Sequence changes in a minibinder against methyltransferase type 11

The target, methyltransferase type 11: MVEIFKTDISTEKEAKKVKRKLENLFPDYKINFDLEDCDNILRLENNYIDISLVISVLTEHKIEWLGD

The starting minibinder, 94 residues long: NRIKELKENFKKELEEFKKEGGLEKALTSEELSAVENYPLLQEEAEEVFAKLESESDIKRAIKELYIIATEAPGNPYFRAFLRAQIEPLEDALQ

A model of the two together, with the target as the first chain:
Amino acid sequence: MVEIFKTDISTEKEAKKVKRKLENLFPDYKINFDLEDCDNILRLENNYIDISLVISVLTEHKIEWLGD
Amino acid sequence: NRIKELKENFKKELEEFKKEGGLEKALTSEELSAVENYPLLQEEAEEVFAKLESESDIKRAIKELYIIATEAPGNPYFRAFLRAQIEPLEDALQ
């Protein structure tokens, strides 16, 4: 299962910081940022992804879940 | 209908993109190491539009195209092509 978020996280420094935070909370998630995309894409991959918890962790950022 | 127009536009734009050598055009040496996956990524994009049958499929189509873009690092031409497919889908969603 892969989930995509549009974000306002536009620098590698901030992206690495957020990636480490998410890795600590979700050690089984594959977590990547695609900053080549103008929407600063956050890509999460796992068998299960807790969307509500991810959103709650990132409340200080502007994010948009591309969900169903 | 709008779904038929979106699919026809995709086919037209894909043919133009292929005629210009868009997957292989102007790649740097770093980009060349990633080029081996692009025929598979093109097939994935074609499958996204093959599965697009109604307006209820538009959100999934957009998500799948973003996923494909995340798998094509360092290719500005293919990423621009994918963006050109995403924008009309997002407009149709509104």

The site combines strands bearing nonpolar V2, I4 and I41 and charged E3, K6, D34 and R43 with an acidic loop containing E36, D37 and D39. On the binder's third helix, K63 engages target V2 and E3, Y66 and I67 cover the nonpolar patch, and T70 and E71 meet target R43. On its fourth helix, R79 forms salt bridges with target D34 and E36, R83 with D37 and D39, and E90 with K6.

All structures and outcomes here are computed predictions, not laboratory measurements. Each trial changes the parent sequence, the best binder up to that point.

In trial 1, A26G makes the predicted interaction stronger relative to the parent sequence. Neither residue at this loop position keeps contact with the target, so the contacts offer no explanation, although glycine may let the loop turn more easily. G26 is carried forward.

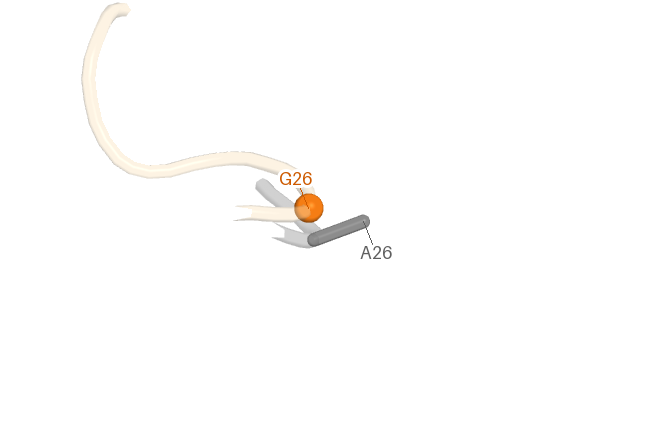
A26G, with no target residue near enough to draw; close-ups show old side chains in gray, new ones in orange and target residues in blue. The close-ups each come from a single predicted structure, whose polar contacts are dashed; the description keeps to bonds found in a majority of the models.

Trial 2 sets E71A+G74N+N75H against the parent sequence, and the predicted advantage goes to the parent. Alanine cannot keep the salt bridge to target R43, and the binder loop loses its backbone hydrogen bond from position 74 to target E36, along with a glancing contact from position 75. Any of these losses could contribute.

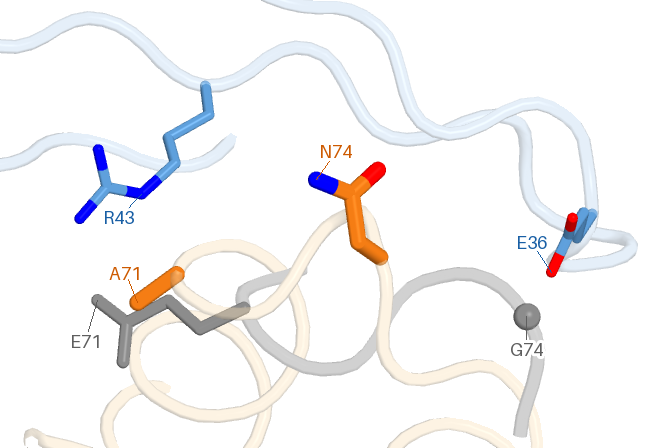
E71A and G74N with target E36 and R43.

The A69G+E71N+R79Q variant of trial 3 is expected to bind far less avidly than the parent. No reliable bound structure emerges. Neutral amides replace the charges that paired with target R43, D34 and E36, while glycine at position 69, where alanine only grazed target D34, may loosen the third helix.

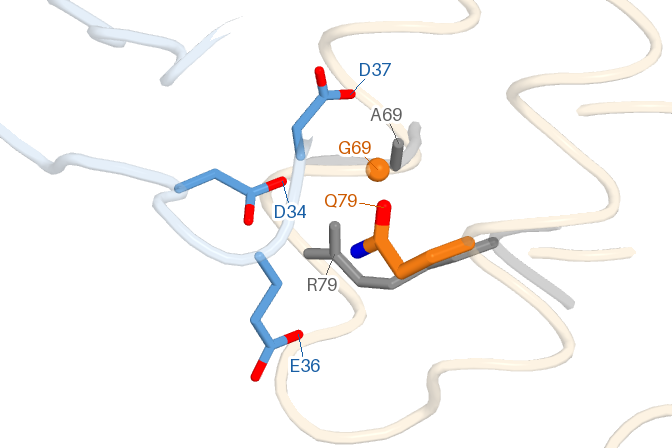
R79Q and A69G with target D34, E36 and D37.

In trial 4, K63P+I67E+R79K is predicted to lose much of the parent's affinity, and the binder cannot be placed with confidence. Proline tends to break helices, glutamate puts a charge where I67 lay against target V2 and I4, and lysine lacks arginine's broad hydrogen-bonding group. Their separate effects are unknown.

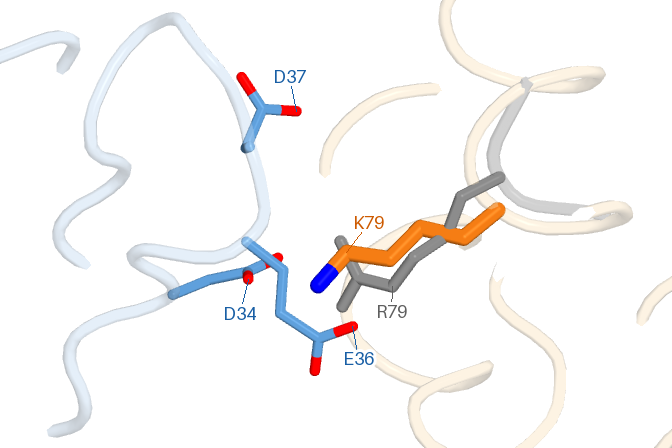
R79K, with the variant overlaid on the parent's bound position, beside target D34, E36 and D37.

In trial 5, the computed effect of G26A+R60K+A84E on binding is negative. None of these positions holds a lasting target contact before or after, although binder T70 loses a contact it makes with target D34 in the parent. Undoing the favorable glycine of trial 1 is a plausible cause, but the other changes may share the blame.

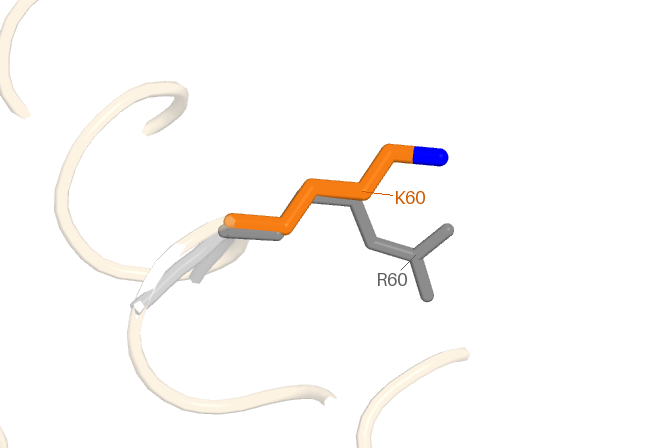
R60K, with no target residue near enough to draw.

In trial 6, Y66L+R83E+E90K makes the modelled interaction far weaker than the parent's, leaving no dependable complex. Binder Y66 had rested against target K6, D37, I41 and L66 and hydrogen-bonded to D39, and leucine has neither its ring nor its hydroxyl. The charge reversals would also set glutamate against target D37 and D39, and lysine against target K6, probably turning attraction into repulsion.

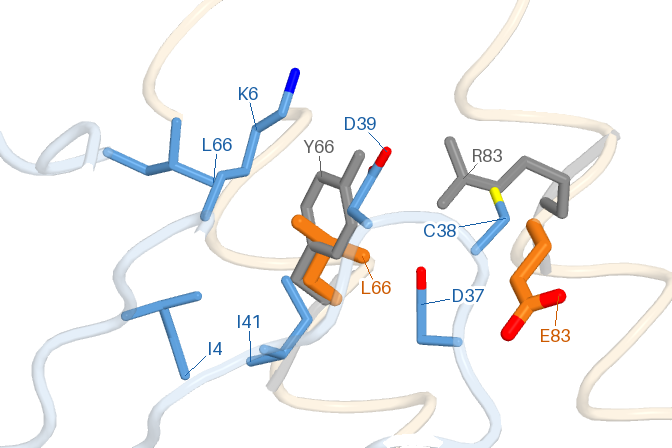
Y66L and R83E with target residues including K6, D37, D39 and I41.

Trial 7 compares L14F+Q42E+E71A with the parent, and the prediction favors the parent. Binder positions 14 and 42 make no sustained target contact, while A71 again gives up the salt bridge to target R43. Binder K63 also shifts its hydrogen bond from the backbone of target V2 to that of L66. The resemblance to trial 2 points toward E71A without isolating it.

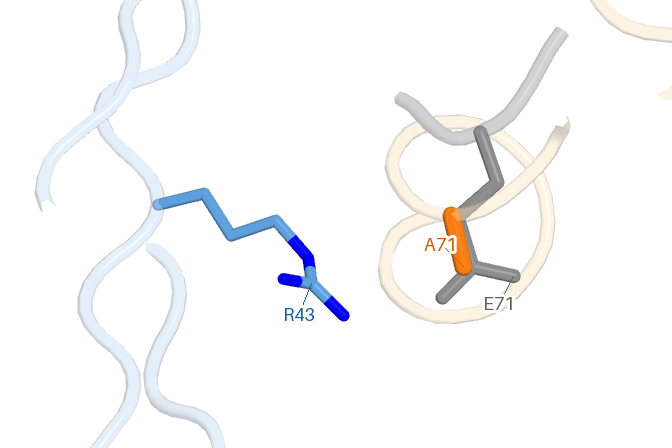
E71A with target R43.

The R79M variant of trial 8 is expected to bind much less avidly than the parent. Arginine bridged target D34 and E36, whereas methionine, long but uncharged, finds no stable partner. Binder K63 and T70 lose contacts too. Because this change stands alone, it suggests that the arginine's salt bridges help seat the whole interface.

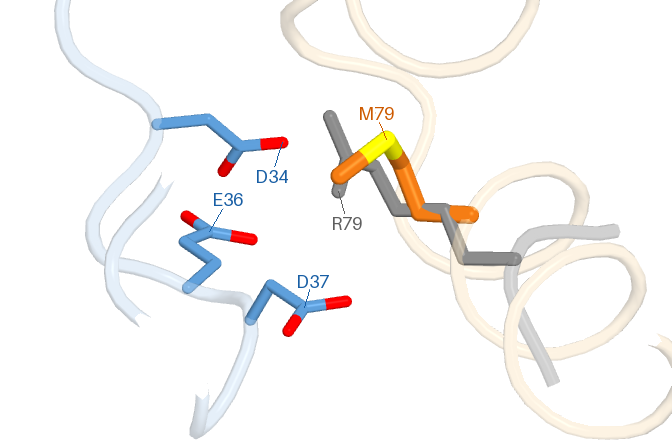
R79M with target D34, E36 and D37.

In trial 9, E71L+R79N+R83A is predicted to suffer a large loss of affinity. The variant has no well-defined position on the target. It lacks both arginines that faced the target's acidic stretch from D34 to D39, as well as the partner of target R43, so little of the charge pairing could survive.

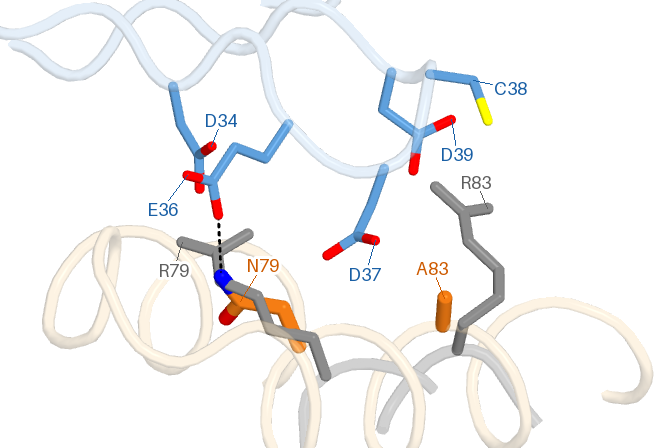
R79N and R83A with target D34 and E36 through D39.

In trial 10, the modelled effect of K59F on binding is strongly negative. The lysine, on the third helix, only brushed target G67, while phenylalanine lies against target L66, G67 and D68. Meanwhile binder K63 loses its hydrogen bond to target V2 and its packing against E3, and binder T70 leaves target D34. The ring may win its new contacts by displacing more useful ones.

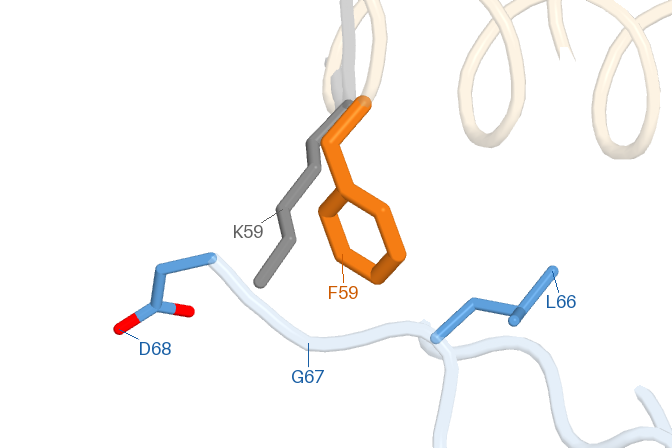
K59F with target L66, G67 and D68.

In trial 11, R79Y makes the predicted interaction much weaker relative to the parent. Tyrosine settles against target D37 and C38, but the salt bridges to D34 and E36 are gone, and binder K63, Y66 and T70 lose contacts. Together with R79M, this suggests that bulk cannot substitute for positive charge beside the acidic loop.

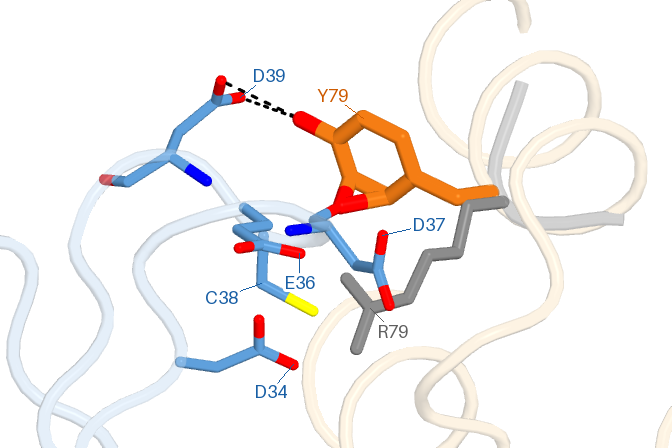
R79Y with target D34 and E36 through D39.

Trial 12 sets Y66V+A69I+R79K against the parent, with a large predicted advantage to the parent. No trustworthy arrangement of the two proteins results. Valine cannot span the surface that tyrosine covered, and both valine and isoleucine branch near the backbone, which helices tend to disfavor. As in trial 4, R79K has company, so whether lysine alone would serve remains open.

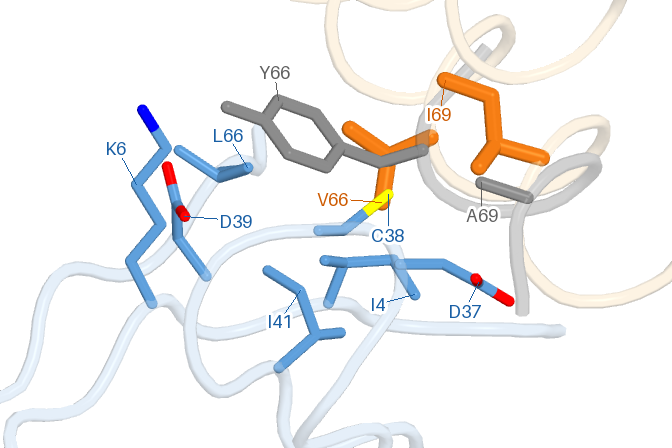
Y66V and A69I with target residues including K6, D37, D39 and I41.

The K63Y variant of trial 13 is expected to bind far less avidly than the parent. This single change leaves the binder's placement uncertain. Lysine had hydrogen-bonded to the backbone of target V2 while lying along E3 and pairing with its charge. A rigid, neutral ring presumably cannot combine those roles.

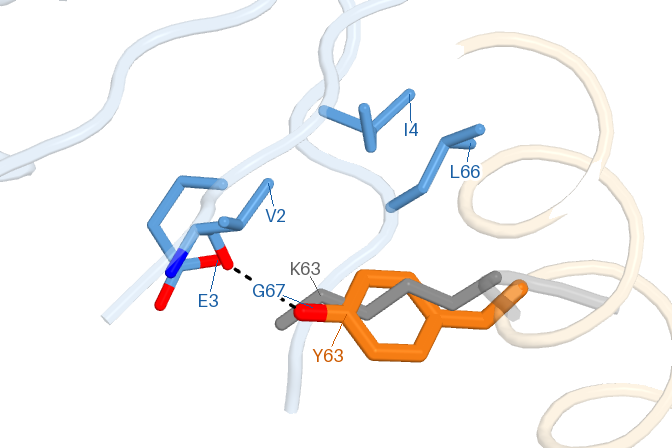
K63Y with target V2, E3, I4, L66 and G67.

In trial 14, T70E+E71W+R79H is predicted to lose a great deal of affinity, again without a credible complex. Binder T70 had touched target D34 and hydrogen-bonded to R43, and a glutamate there might be repelled by D34. Tryptophan cannot form the salt bridge to target R43, and histidine is short and mostly neutral compared with the arginine it replaces.

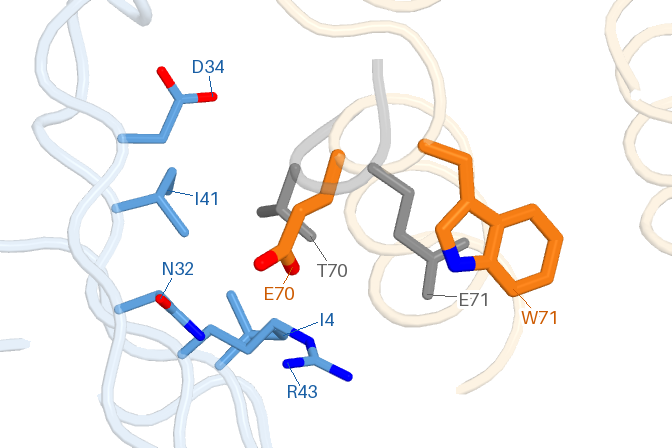
T70E and E71W with target I4, N32, D34, I41 and R43.

In trial 15, the computed effect of E71Y on binding is negative. Tyrosine leans on target R43 and hydrogen-bonds to target E45, and binder T70 adds a backbone hydrogen bond to R43. These gains apparently do not repay the loss of the salt bridge and of the hydrogen bond from binder K63 to target V2.

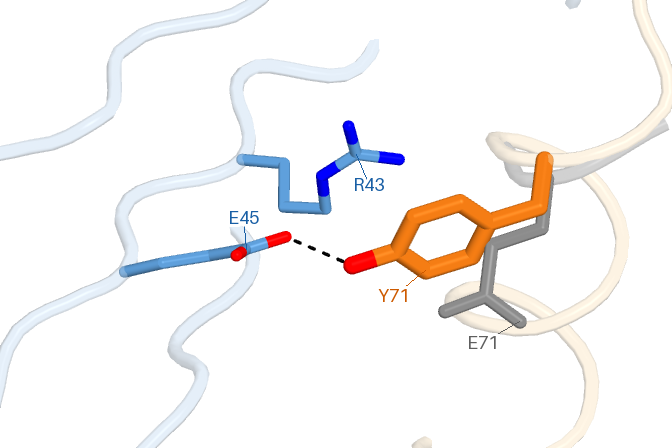
E71Y with target R43 and E45.

In trial 16, P39K+E46Q+E90Q makes the predicted interaction stronger relative to the parent. Positions 39 and 46, on the binder's second helix, have no persistent target contact, and Q90 merely grazes target K6, so that salt bridge seems dispensable here. The contacts do not explain the gain. A more positive binder may suit the acidic site, or removing proline may steady the helix. All three changes enter the parent sequence.

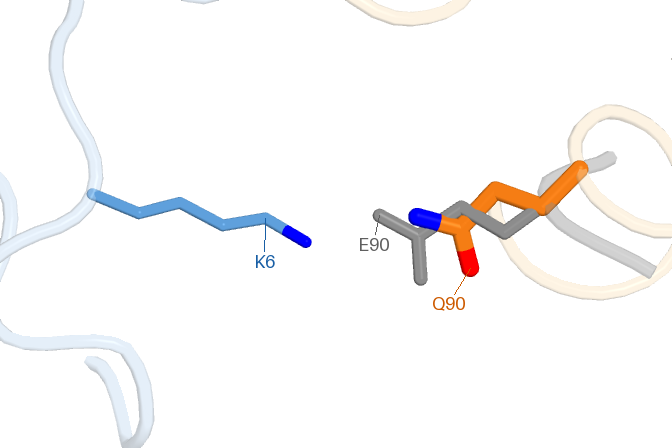
E90Q with target K6.

Trial 17 compares E8K+E43K+E64N with this new parent, and the predicted advantage goes to the variant. None of these binder positions engages the target steadily before or after, but binder R60 now rests against target D68. Removing three acidic side chains and adding two lysines may improve long-range attraction, although no single change can take the credit. All three are kept.

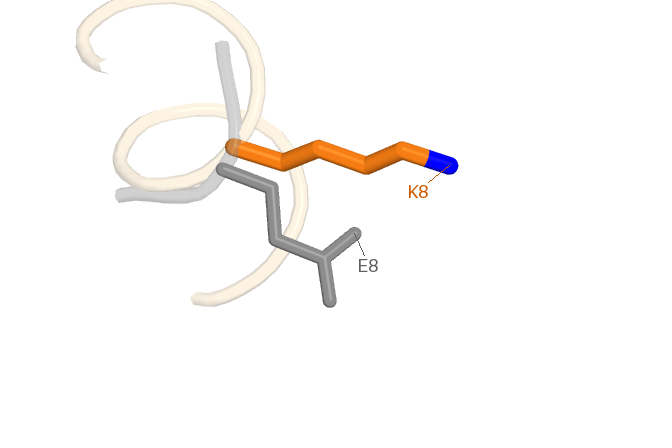
E8K, with no target residue near enough to draw.

The best design overall, predicted to bind far better than the start, carries E8K+A26G+P39K+E43K+E46Q+E64N+E90Q: NRIKELKKNFKKELEEFKKEGGLEKGLTSEELSAVENYKLLQKEAQEVFAKLESESDIKRAIKNLYIIATEAPGNPYFRAFLRAQIEPLQDALQ

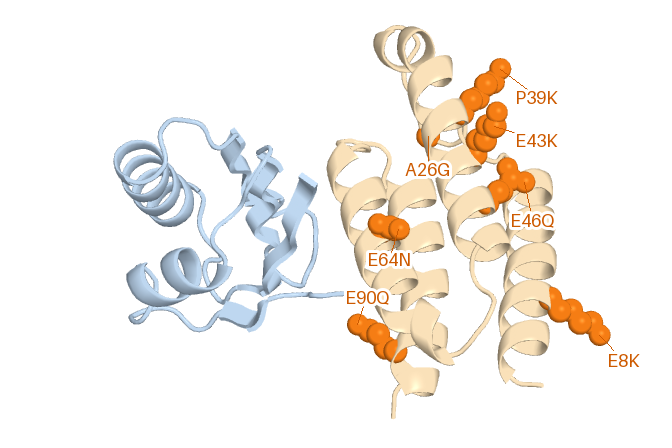
The final complex, with the target in pale blue, the binder in pale orange and side chains that differ from the start as orange spheres.

The predictions favor an interface carried by the binder's third and fourth helices. Single changes give the clearest support to arginine at 79 for target D34 and E36, to lysine at 63 for target V2 and E3 (and D68 in the confidently modelled final complex), and, less strongly, to glutamate at 71 for target R43. Contacts and combined changes also argue for an aromatic ring with a hydroxyl at 66, a nonpolar side chain at 67, a small hydrogen-bonding one at 70, glycine at 74 and arginine at 83, facing target D39.

Outside this core, the predictions favor glycine at 26 and appear to favor fewer acidic residues. They disfavor removing the core's charges or placing aromatic rings at 59, 63, 71 or 79, even where a ring makes new contacts of its own.